# Editing a nanobody against a Typhavirus minor tail protein

The target was a minor tail protein from Typhavirus, possibly just one domain of it: MPTPATIWTLTTVTEGDDQPSTTVHLTEAHALATLRDSWEVPAWVADDDLIAELLGDPVAGFVYIELEEHDLPTG

The starting binder was a 124-residue nanobody: QVQLVESGGGLVQAGGSLRLSCAASGRTESTFYTGWFRQAPGKEREFVAAISVRLGTTYYADSVKGRFTISRDNAKNTVYLQMNSLKPEDTAVYYCAAILIIKRGSDDEPSTYWGQGTQVTVSS

In silico complex, binder last:
């Protein structure tokens, strides 16, 4: 039997954006790594703290950050 | 631009203590973390400790947890590293670092500013 597939979306909005930016990832870890790579976040910052550190940072200017899991139907 | 000046290094016997200071100046409002790294002879520079400017969250390398404490002065722009129970393996040049959150590909400024380093030597 095939294993159920899931995907993750990372949606961000920064000040001045007309619309959200959404990326799709096969794993939570990949979504967080992409966020780290976009904003040069040090590896020693815990994943649990990452969104809170970025979301409140006035220089980065995030208005919204959402990481969400979606289950896909198996074929 | 951020300028960092370290102080407090020196020679100390094993089991002793030192307190390092890092005074920052320049444009510090965008600094995300202030922290300490160290580099022993023949080794790569390694993370020691950092404190979040906005949230006050602290991070430590496993090798120093329980022995070193990072703190920030309320007047801002000065970060301290209290090093207790020092061991010979703590011998290194200690660098203060200011780490900024910037978008990758930005040319406005580097993501990390480094001090010149201060020598800490722990003798047996």
């Amino acid at each position: 039997m095939p294993t159920p597939a899931t995907i993750w979306t990372l949606t961000t909005v920064t000040e001045g954006d007309d619309q959200p930016s959404t990326t799709v990832h096969l794993t939570e870890a990949h979504a967080l790594a992409t966020l780290r790579d976009s904003w040069e976040v040090p590896a020693w910052v815990a994943d649990d703290d990452l969104i809170a550190e970025l979301l409140g940072d006035p220089v980065a200017g995030f208005v919204y950050i959402e990481l969400e899991e979606h289950d896909l139907p198996t074929g | 631009q951020v300028q960092l000046v370290e102080s407090g290094g020196g020679l100390v016997q094993a089991g002793g203590s030192l307190r390092l200071s890092c005074a920052a100046s320049g444009r510090t409002e965008s600094t995300f973390y202030t922290g300490w790294f160290r580099q022993a002879p023949g080794k790569e520079r390694e993370f020691v400790a950092a404190i979040s400017v906005r949230l006050g969250t602290t991070y430590y390398a496993d090798s120093v947890k329980g022995r070193f404490t990072i703190s920030r002065d309320n007047a801002k722009n000065t970060v301290y590293l209290q090093m207790n129970s020092l061991k010979p393996e703590d011998t290194a040049v200690y660098y203060c670092a200011a780490i900024l959150i910037i978008k990758r590909g930005s040319d406005d400024e580097p993501s990390t500013y480094w001090g010149q380093g201060t020598q800490v030597t722990v003798s047996s």

The site spanned target residues 37 to 60, where two helical stretches flanked a loop. It mixed acidic side chains, including D37, E40, E53 and D57, with hydrophobic ones such as W39, W44 and V45. Nanobody numbering here is sequential along the chain.

Nothing was measured in a lab; every structure and outcome was a computed prediction.

## Round 1: S30I + S111Y

We began by enlarging two binder serines, in CDR1 and CDR3. The starting design had no reliable pose, so neither had known contacts. Together, the swaps produced a predicted loss in binding. The variant also lacked a dependable pose, leaving the loss unexplained.

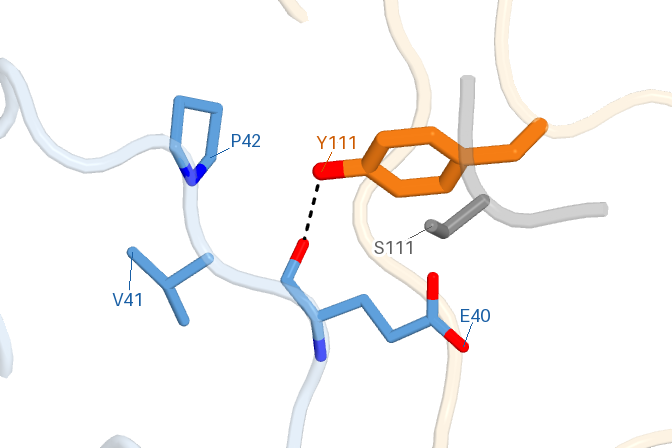
S111Y with target E40, V41 and P42, showing the old side chain in gray, the new in orange and the target in blue. The close-ups each come from a single predicted structure, whose polar contacts are dashed; the text counts only contacts that most of the models share.

## Round 2: E29V + I101K

Next, CDR1 lost an acid and CDR3 gained a lysine, again at positions without known partners. Predicted association was disfavored relative to the starting design. The placement stayed uncertain, so contacts offered no explanation.

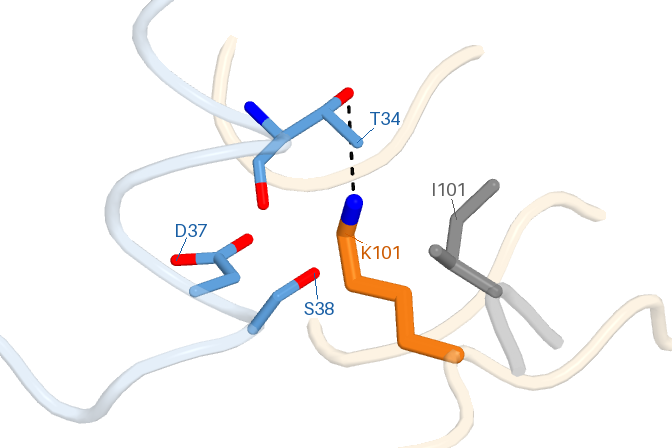
I101K with target T34, D37 and S38, the old binder laid onto the new pose.

## Round 3: F32R

Here arginine replaced a CDR1 phenylalanine whose contacts were likewise unknown. The change helped predicted binding. A credible pose emerged, with binder R32 lying against target D57 in a salt bridge. A positive charge probably helped locate the binder on this acidic surface. This became the best design so far.

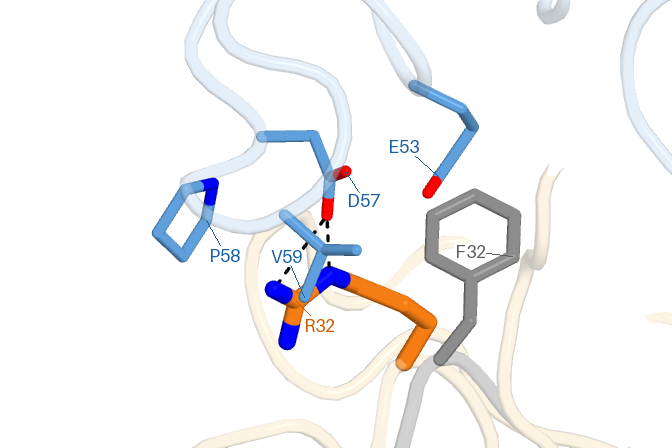
F32R with target E53, D57, P58 and V59.

## Round 4: R32I + S52D + I102V

Binder R32 had paired with target D57, and S52 in CDR2 had hydrogen-bonded to target E53. I102 in CDR3 had rested against target E40, their backbones hydrogen-bonded. The swaps produced a large predicted loss, and the pose became unreliable. Removing a salt bridge while putting an acid beside target E53 could both have contributed.

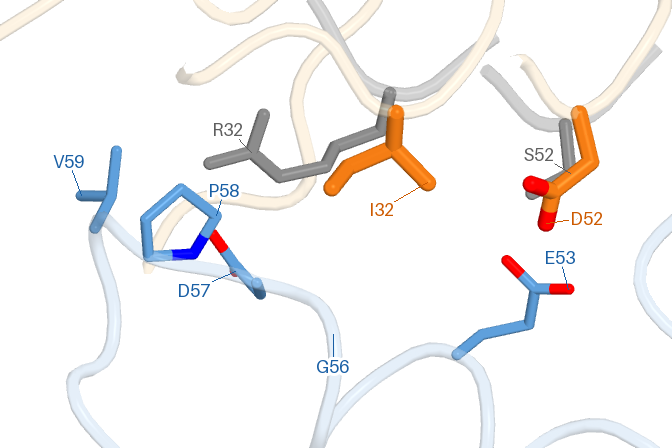
R32I + S52D with target E53, G56, D57, P58 and V59.

## Round 5: L100F

In CDR3, binder L100 had only grazed target E40. With phenylalanine there, predicted association was on par with the best design so far. The ring just brushed target V59. Binder R32 and Y59 gained contacts with target E53, while I102 lost its backbone hydrogen bond, perhaps an even trade. We kept leucine.

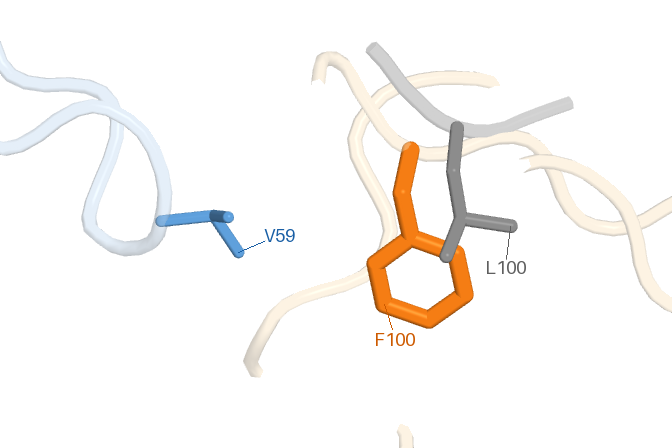
L100F with target V59.

## Round 6: S30F + Y33T + I102L

Binder S30 had skimmed target V59, and I102 had held target E40. Y33 in CDR1 had lain against target W44, V45 and E53, hydrogen-bonding to the last. The combination badly hurt predicted binding, leaving no trustworthy pose. Threonine lacks tyrosine's ring and reach, making Y33T a plausible cause, though it was not tested alone.

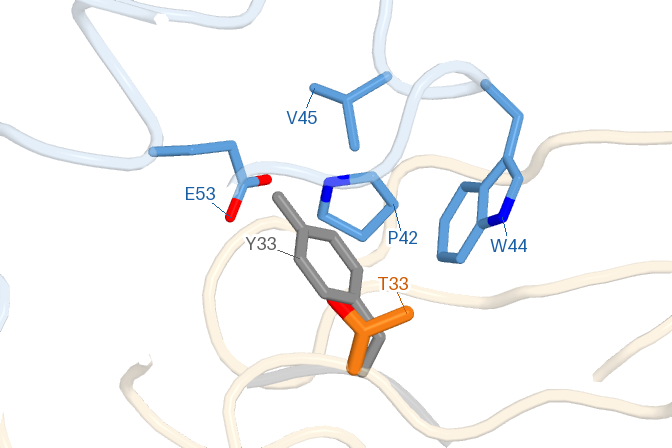
Y33T with target P42, W44, V45 and E53, the variant laid onto the earlier pose.

## Round 7: L55R + I102K

Binder L55 in CDR2 had sat against target A52 and E53, and I102 against target E40. Introducing two basic residues produced a predicted gain. R55 kept leucine's contacts and added a salt bridge to target E53. K102 made only glancing contacts, but binder R104 now met target S38 and paired with target E40. Better charge matching was the likely reason, and both swaps went forward.

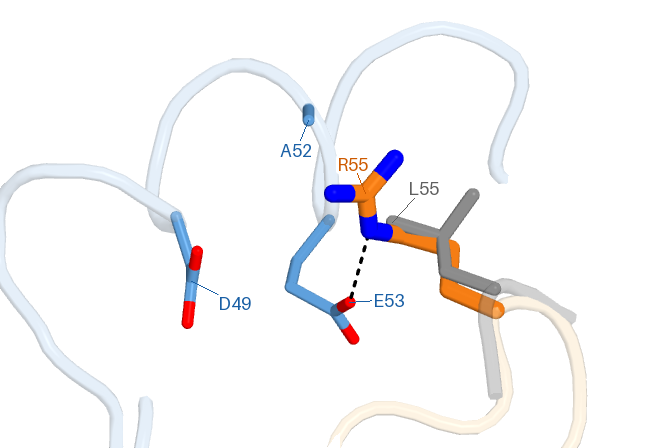
L55R with target D49, A52 and E53.

## Round 8: Y59R + K103D + R104K

Binder Y59 in CDR2 had covered target W44 and V45 and hydrogen-bonded to target D49. In CDR3, K103 had leaned on target W39, while R104 had formed salt bridges with target D37 and E40 and a backbone bond with target S38. Predicted association was strongly disfavored, with no reliable pose. Losing the ring, adding an acid or giving up arginine's multipronged hydrogen bonding could each have been responsible.

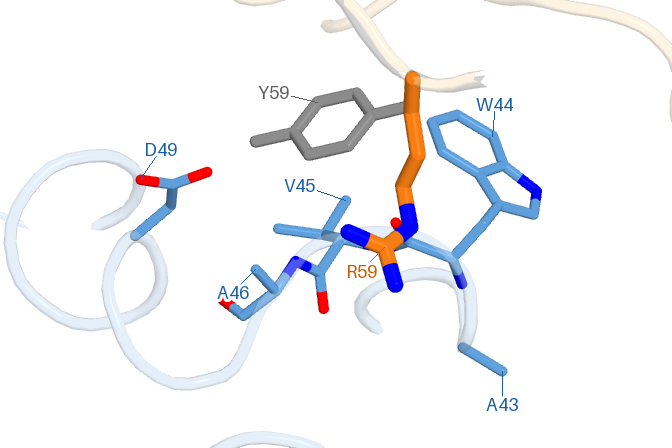
Y59R with target A43, W44, V45, A46 and D49, the variant laid onto the earlier pose.

## Round 9: E29D + R32F + K103P

Binder E29 had lacked a steady partner, R32 had touched target P58 and paired with target D57, and K103 had lain against target W39. The changes helped predicted binding.

D29 brushed target V59, P103 kept the tryptophan contact, and the restored F32 settled against target D57 and A60. Meanwhile, binder R54 in CDR2 took over the salt bridge to target D57, which may explain why R32 had become dispensable. Proline may also have stiffened CDR3. No swap could claim the credit alone, and all three entered the best design so far.

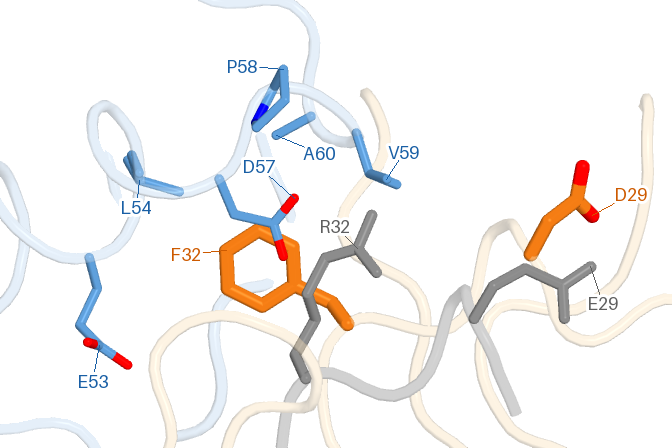
R32F + E29D with target E53, L54, D57, P58, V59 and A60.

## Round 10: Y33A + R54Y + P103Y

Binder Y33 had spanned target W44, V45 and E53, R54 had engaged target D57 and V59, and P103 had met target W39. These swaps produced a predicted loss. A33 scarcely reached target W44, and Y54 lay against target P58 with no salt bridge. Y103 contacted target S38 and W39, apparently too little compensation.

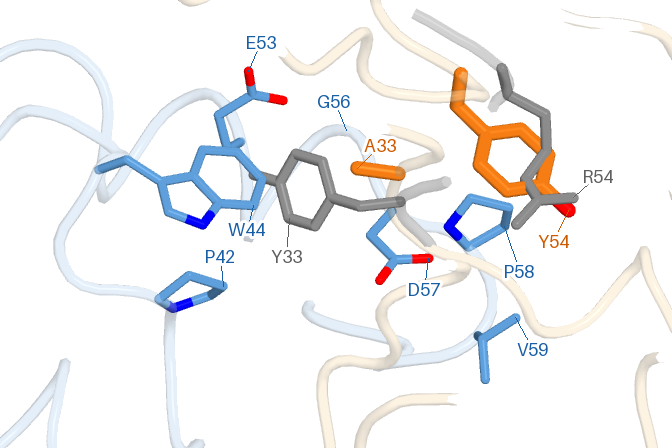
R54Y + Y33A with target P42, W44, E53, D57 and P58.

## Round 11: S52N + R55L + T57S

All three CDR2 residues had touched target E53: S52 faintly, R55 through a salt bridge and T57 through packing and a hydrogen bond. Predicted association was on par with the best design so far. N52 hydrogen-bonded to target D57, L55 lay along target E53, G56 and D57, and S57 kept its hydrogen bond. With binder F32 also reaching target L54 and V59, new contacts may have offset the lost salt bridge. The swaps were not kept.

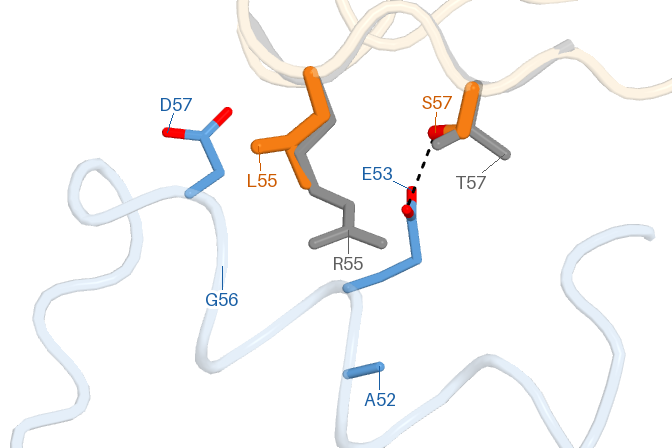
R55L + T57S with target A52, E53, G56 and D57.

## Round 12: T31I + T57S

Binder T31 in CDR1 had had no steady contact, while T57 had hydrogen-bonded to target E53. The pair was neutral for predicted binding. I31 just grazed target V59, and S57 preserved the bond, suggesting that the hydroxyl mattered more than threonine's methyl. Neither went forward.

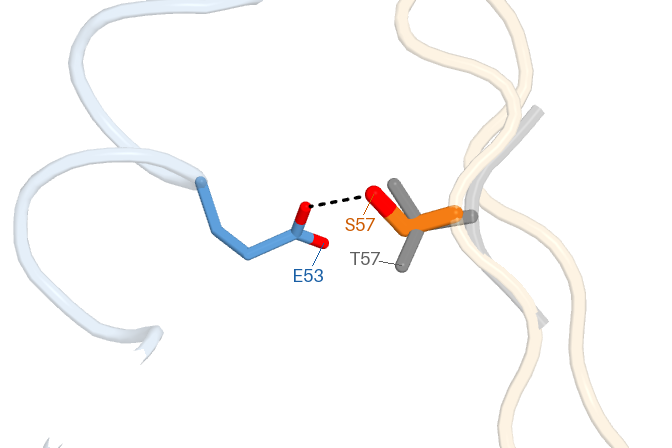
T57S with target E53.

## Round 13: S52N + T112D

Binder S52 had lightly touched target E53, and T112 in CDR3 had had no steady partner. The swaps produced a large predicted loss. N52 hydrogen-bonded to target E53, D112 made no lasting contact, and binder F32 and R54 lost packing. Since S52N had been tolerated in round 11, suspicion fell on T112D, perhaps through charge repulsion or altered loop shape.

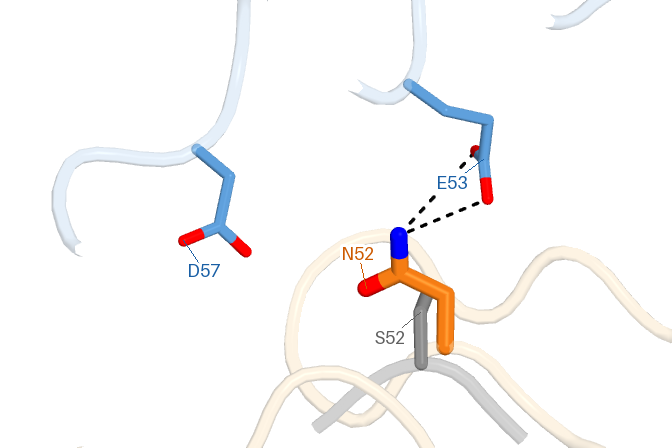
S52N with target E53 and D57.

## Round 14: I99V

Binder I99 in CDR3 had rested against target W44, and valine trimmed it by one carbon. Predicted association was strongly disfavored. V99 still met target W44 and also reached target P42, but binder R54 lost its salt bridge to target D57, and F32 lost target A60. The local contacts did not explain so large a drop; isoleucine may have set how the wider interface was seated.

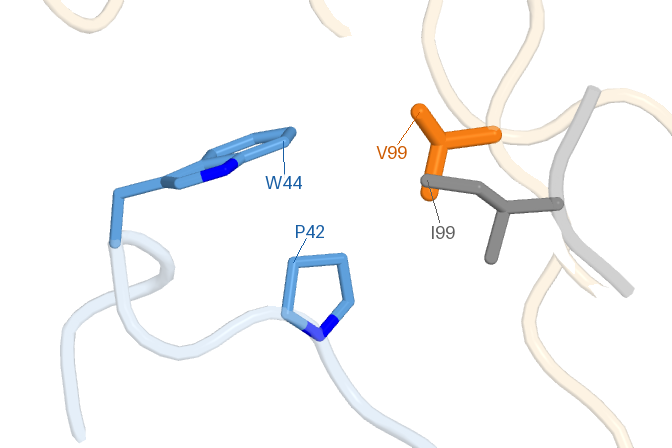
I99V with target P42 and W44.

## Round 15: Y33L + R55L + P103K

Binder Y33 had covered target W44 and V45, both Y33 and R55 had bonded to target E53, and P103 had touched target W39. The changes hurt predicted binding, and the pose shifted. L33 retained only target W44, L55 moved to target D49 and A52, and K103 stayed against target W39. Removing two polar links to target E53 together probably loosened the arrangement.

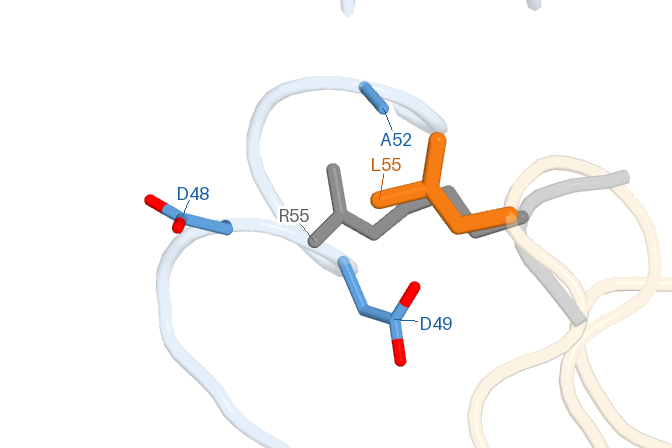
R55L with target D48, D49 and A52, the old binder laid onto the new pose.

## Round 16: Y33K + S111Y

Binder Y33 had linked target W44 and V45 with E53, and S111 had hydrogen-bonded to target E40. The swaps produced a large predicted loss and no dependable pose. Despite its charge, lysine may have been a poor substitute for the ring, and tyrosine may have been too bulky at binder position 111.

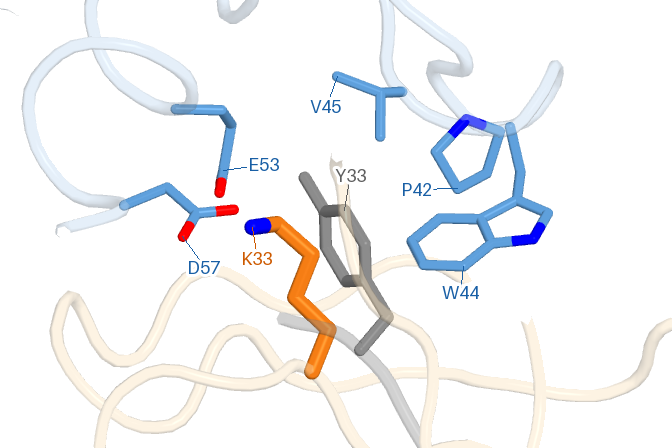
Y33K with target P42, W44, V45, E53 and D57.

## Round 17: F32K + R55G + K102N

Binder F32 had lain against target D57 and A60, R55 had gripped target E53, and K102 had skimmed target S38 to E40. Predicted association was strongly disfavored. K32 formed a salt bridge with target E53, but G55 made no steady contact and N102 stayed marginal. Binder R54 also lost target D57, so one new charge pair apparently could not replace what had gone.

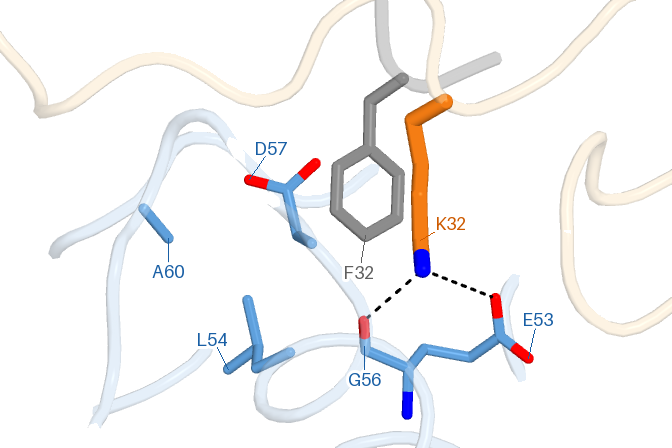
F32K with target E53, L54, G56, D57 and A60.

## Round 18: F32I + R55G

Binder F32 had contacted target D57 and A60, while R55 had engaged target A52, E53 and G56. The pair badly hurt predicted binding, and the pose became uncertain. Glycine offered no side chain and could have made CDR2 floppier, though isoleucine's different shape may have shared the blame.

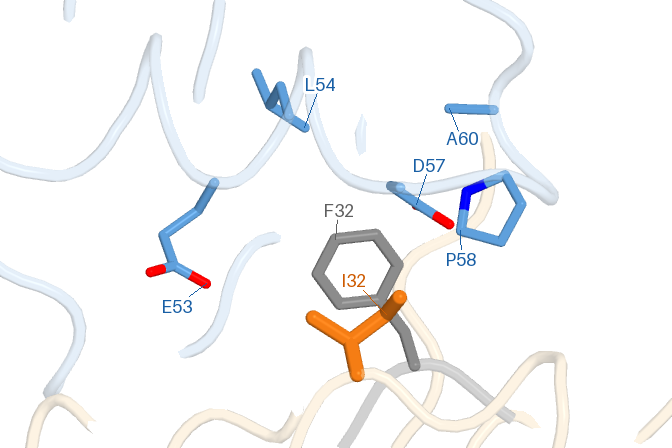
F32I with target E53, L54, D57, P58 and A60.

## Round 19: T57S + T112D

Binder T57 had hydrogen-bonded to target E53, and T112 had lacked a steady contact. The swaps produced a large predicted loss, with no reliable pose. T57S had appeared in two neutral variants, so this again implicated T112D, although contacts could not say why.

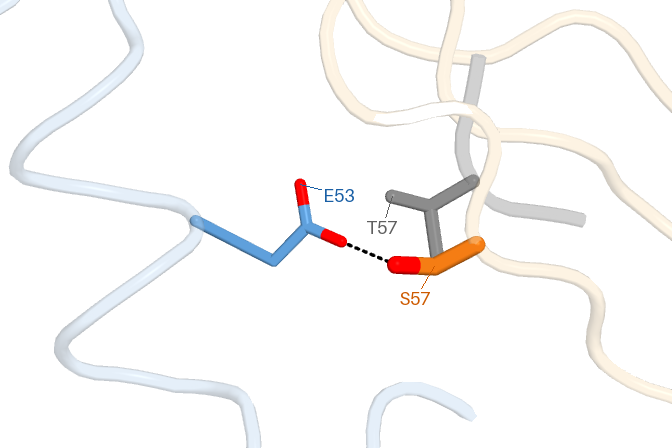
T57S with target E53.

## What this target wants from a binder

The best design overall came from round 9: QVQLVESGGGLVQAGGSLRLSCAASGRTDSTFYTGWFRQAPGKEREFVAAISVRRGTTYYADSVKGRFTISRDNAKNTVYLQMNSLKPEDTAVYYCAAILIKPRGSDDEPSTYWGQGTQVTVSS

It carried E29D, L55R, I102K and K103P, with F32 restored. Its predicted binding was far better than the start's, though the modelled interface was only moderately confident.

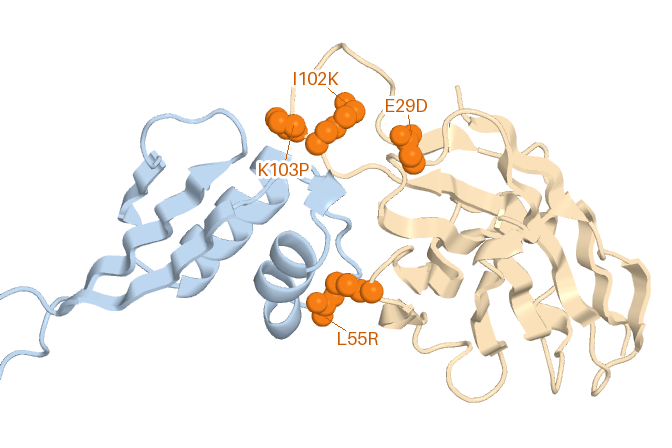
The final complex, target pale blue and binder pale orange, with side chains that differ from the start as orange spheres.

The predictions favored a hydrophobic center bordered by arginines. Binder Y33, Y59, I99 and framework F47 gathered around target W44, with A50 alongside. Binder I101 and P103 met target W39, and F32 reached target A60.

Around that center, binder R54 paired with target D57, R55 with target E53, and R104 with target D37 and E40. Hydroxyls on binder Y33, T57 and Y59 bonded to target E53, and that of S111 to target E40. Serine could serve at binder position 57, and leucine at 55 in one combination.

Most swaps came in groups, so the warnings are largely inferences. The predictions argued against replacing binder Y33, putting glycine at 55 or adding acids at 52, 103 or 112. The one loss traced to a single swap favored keeping binder I99, where even valine was costly.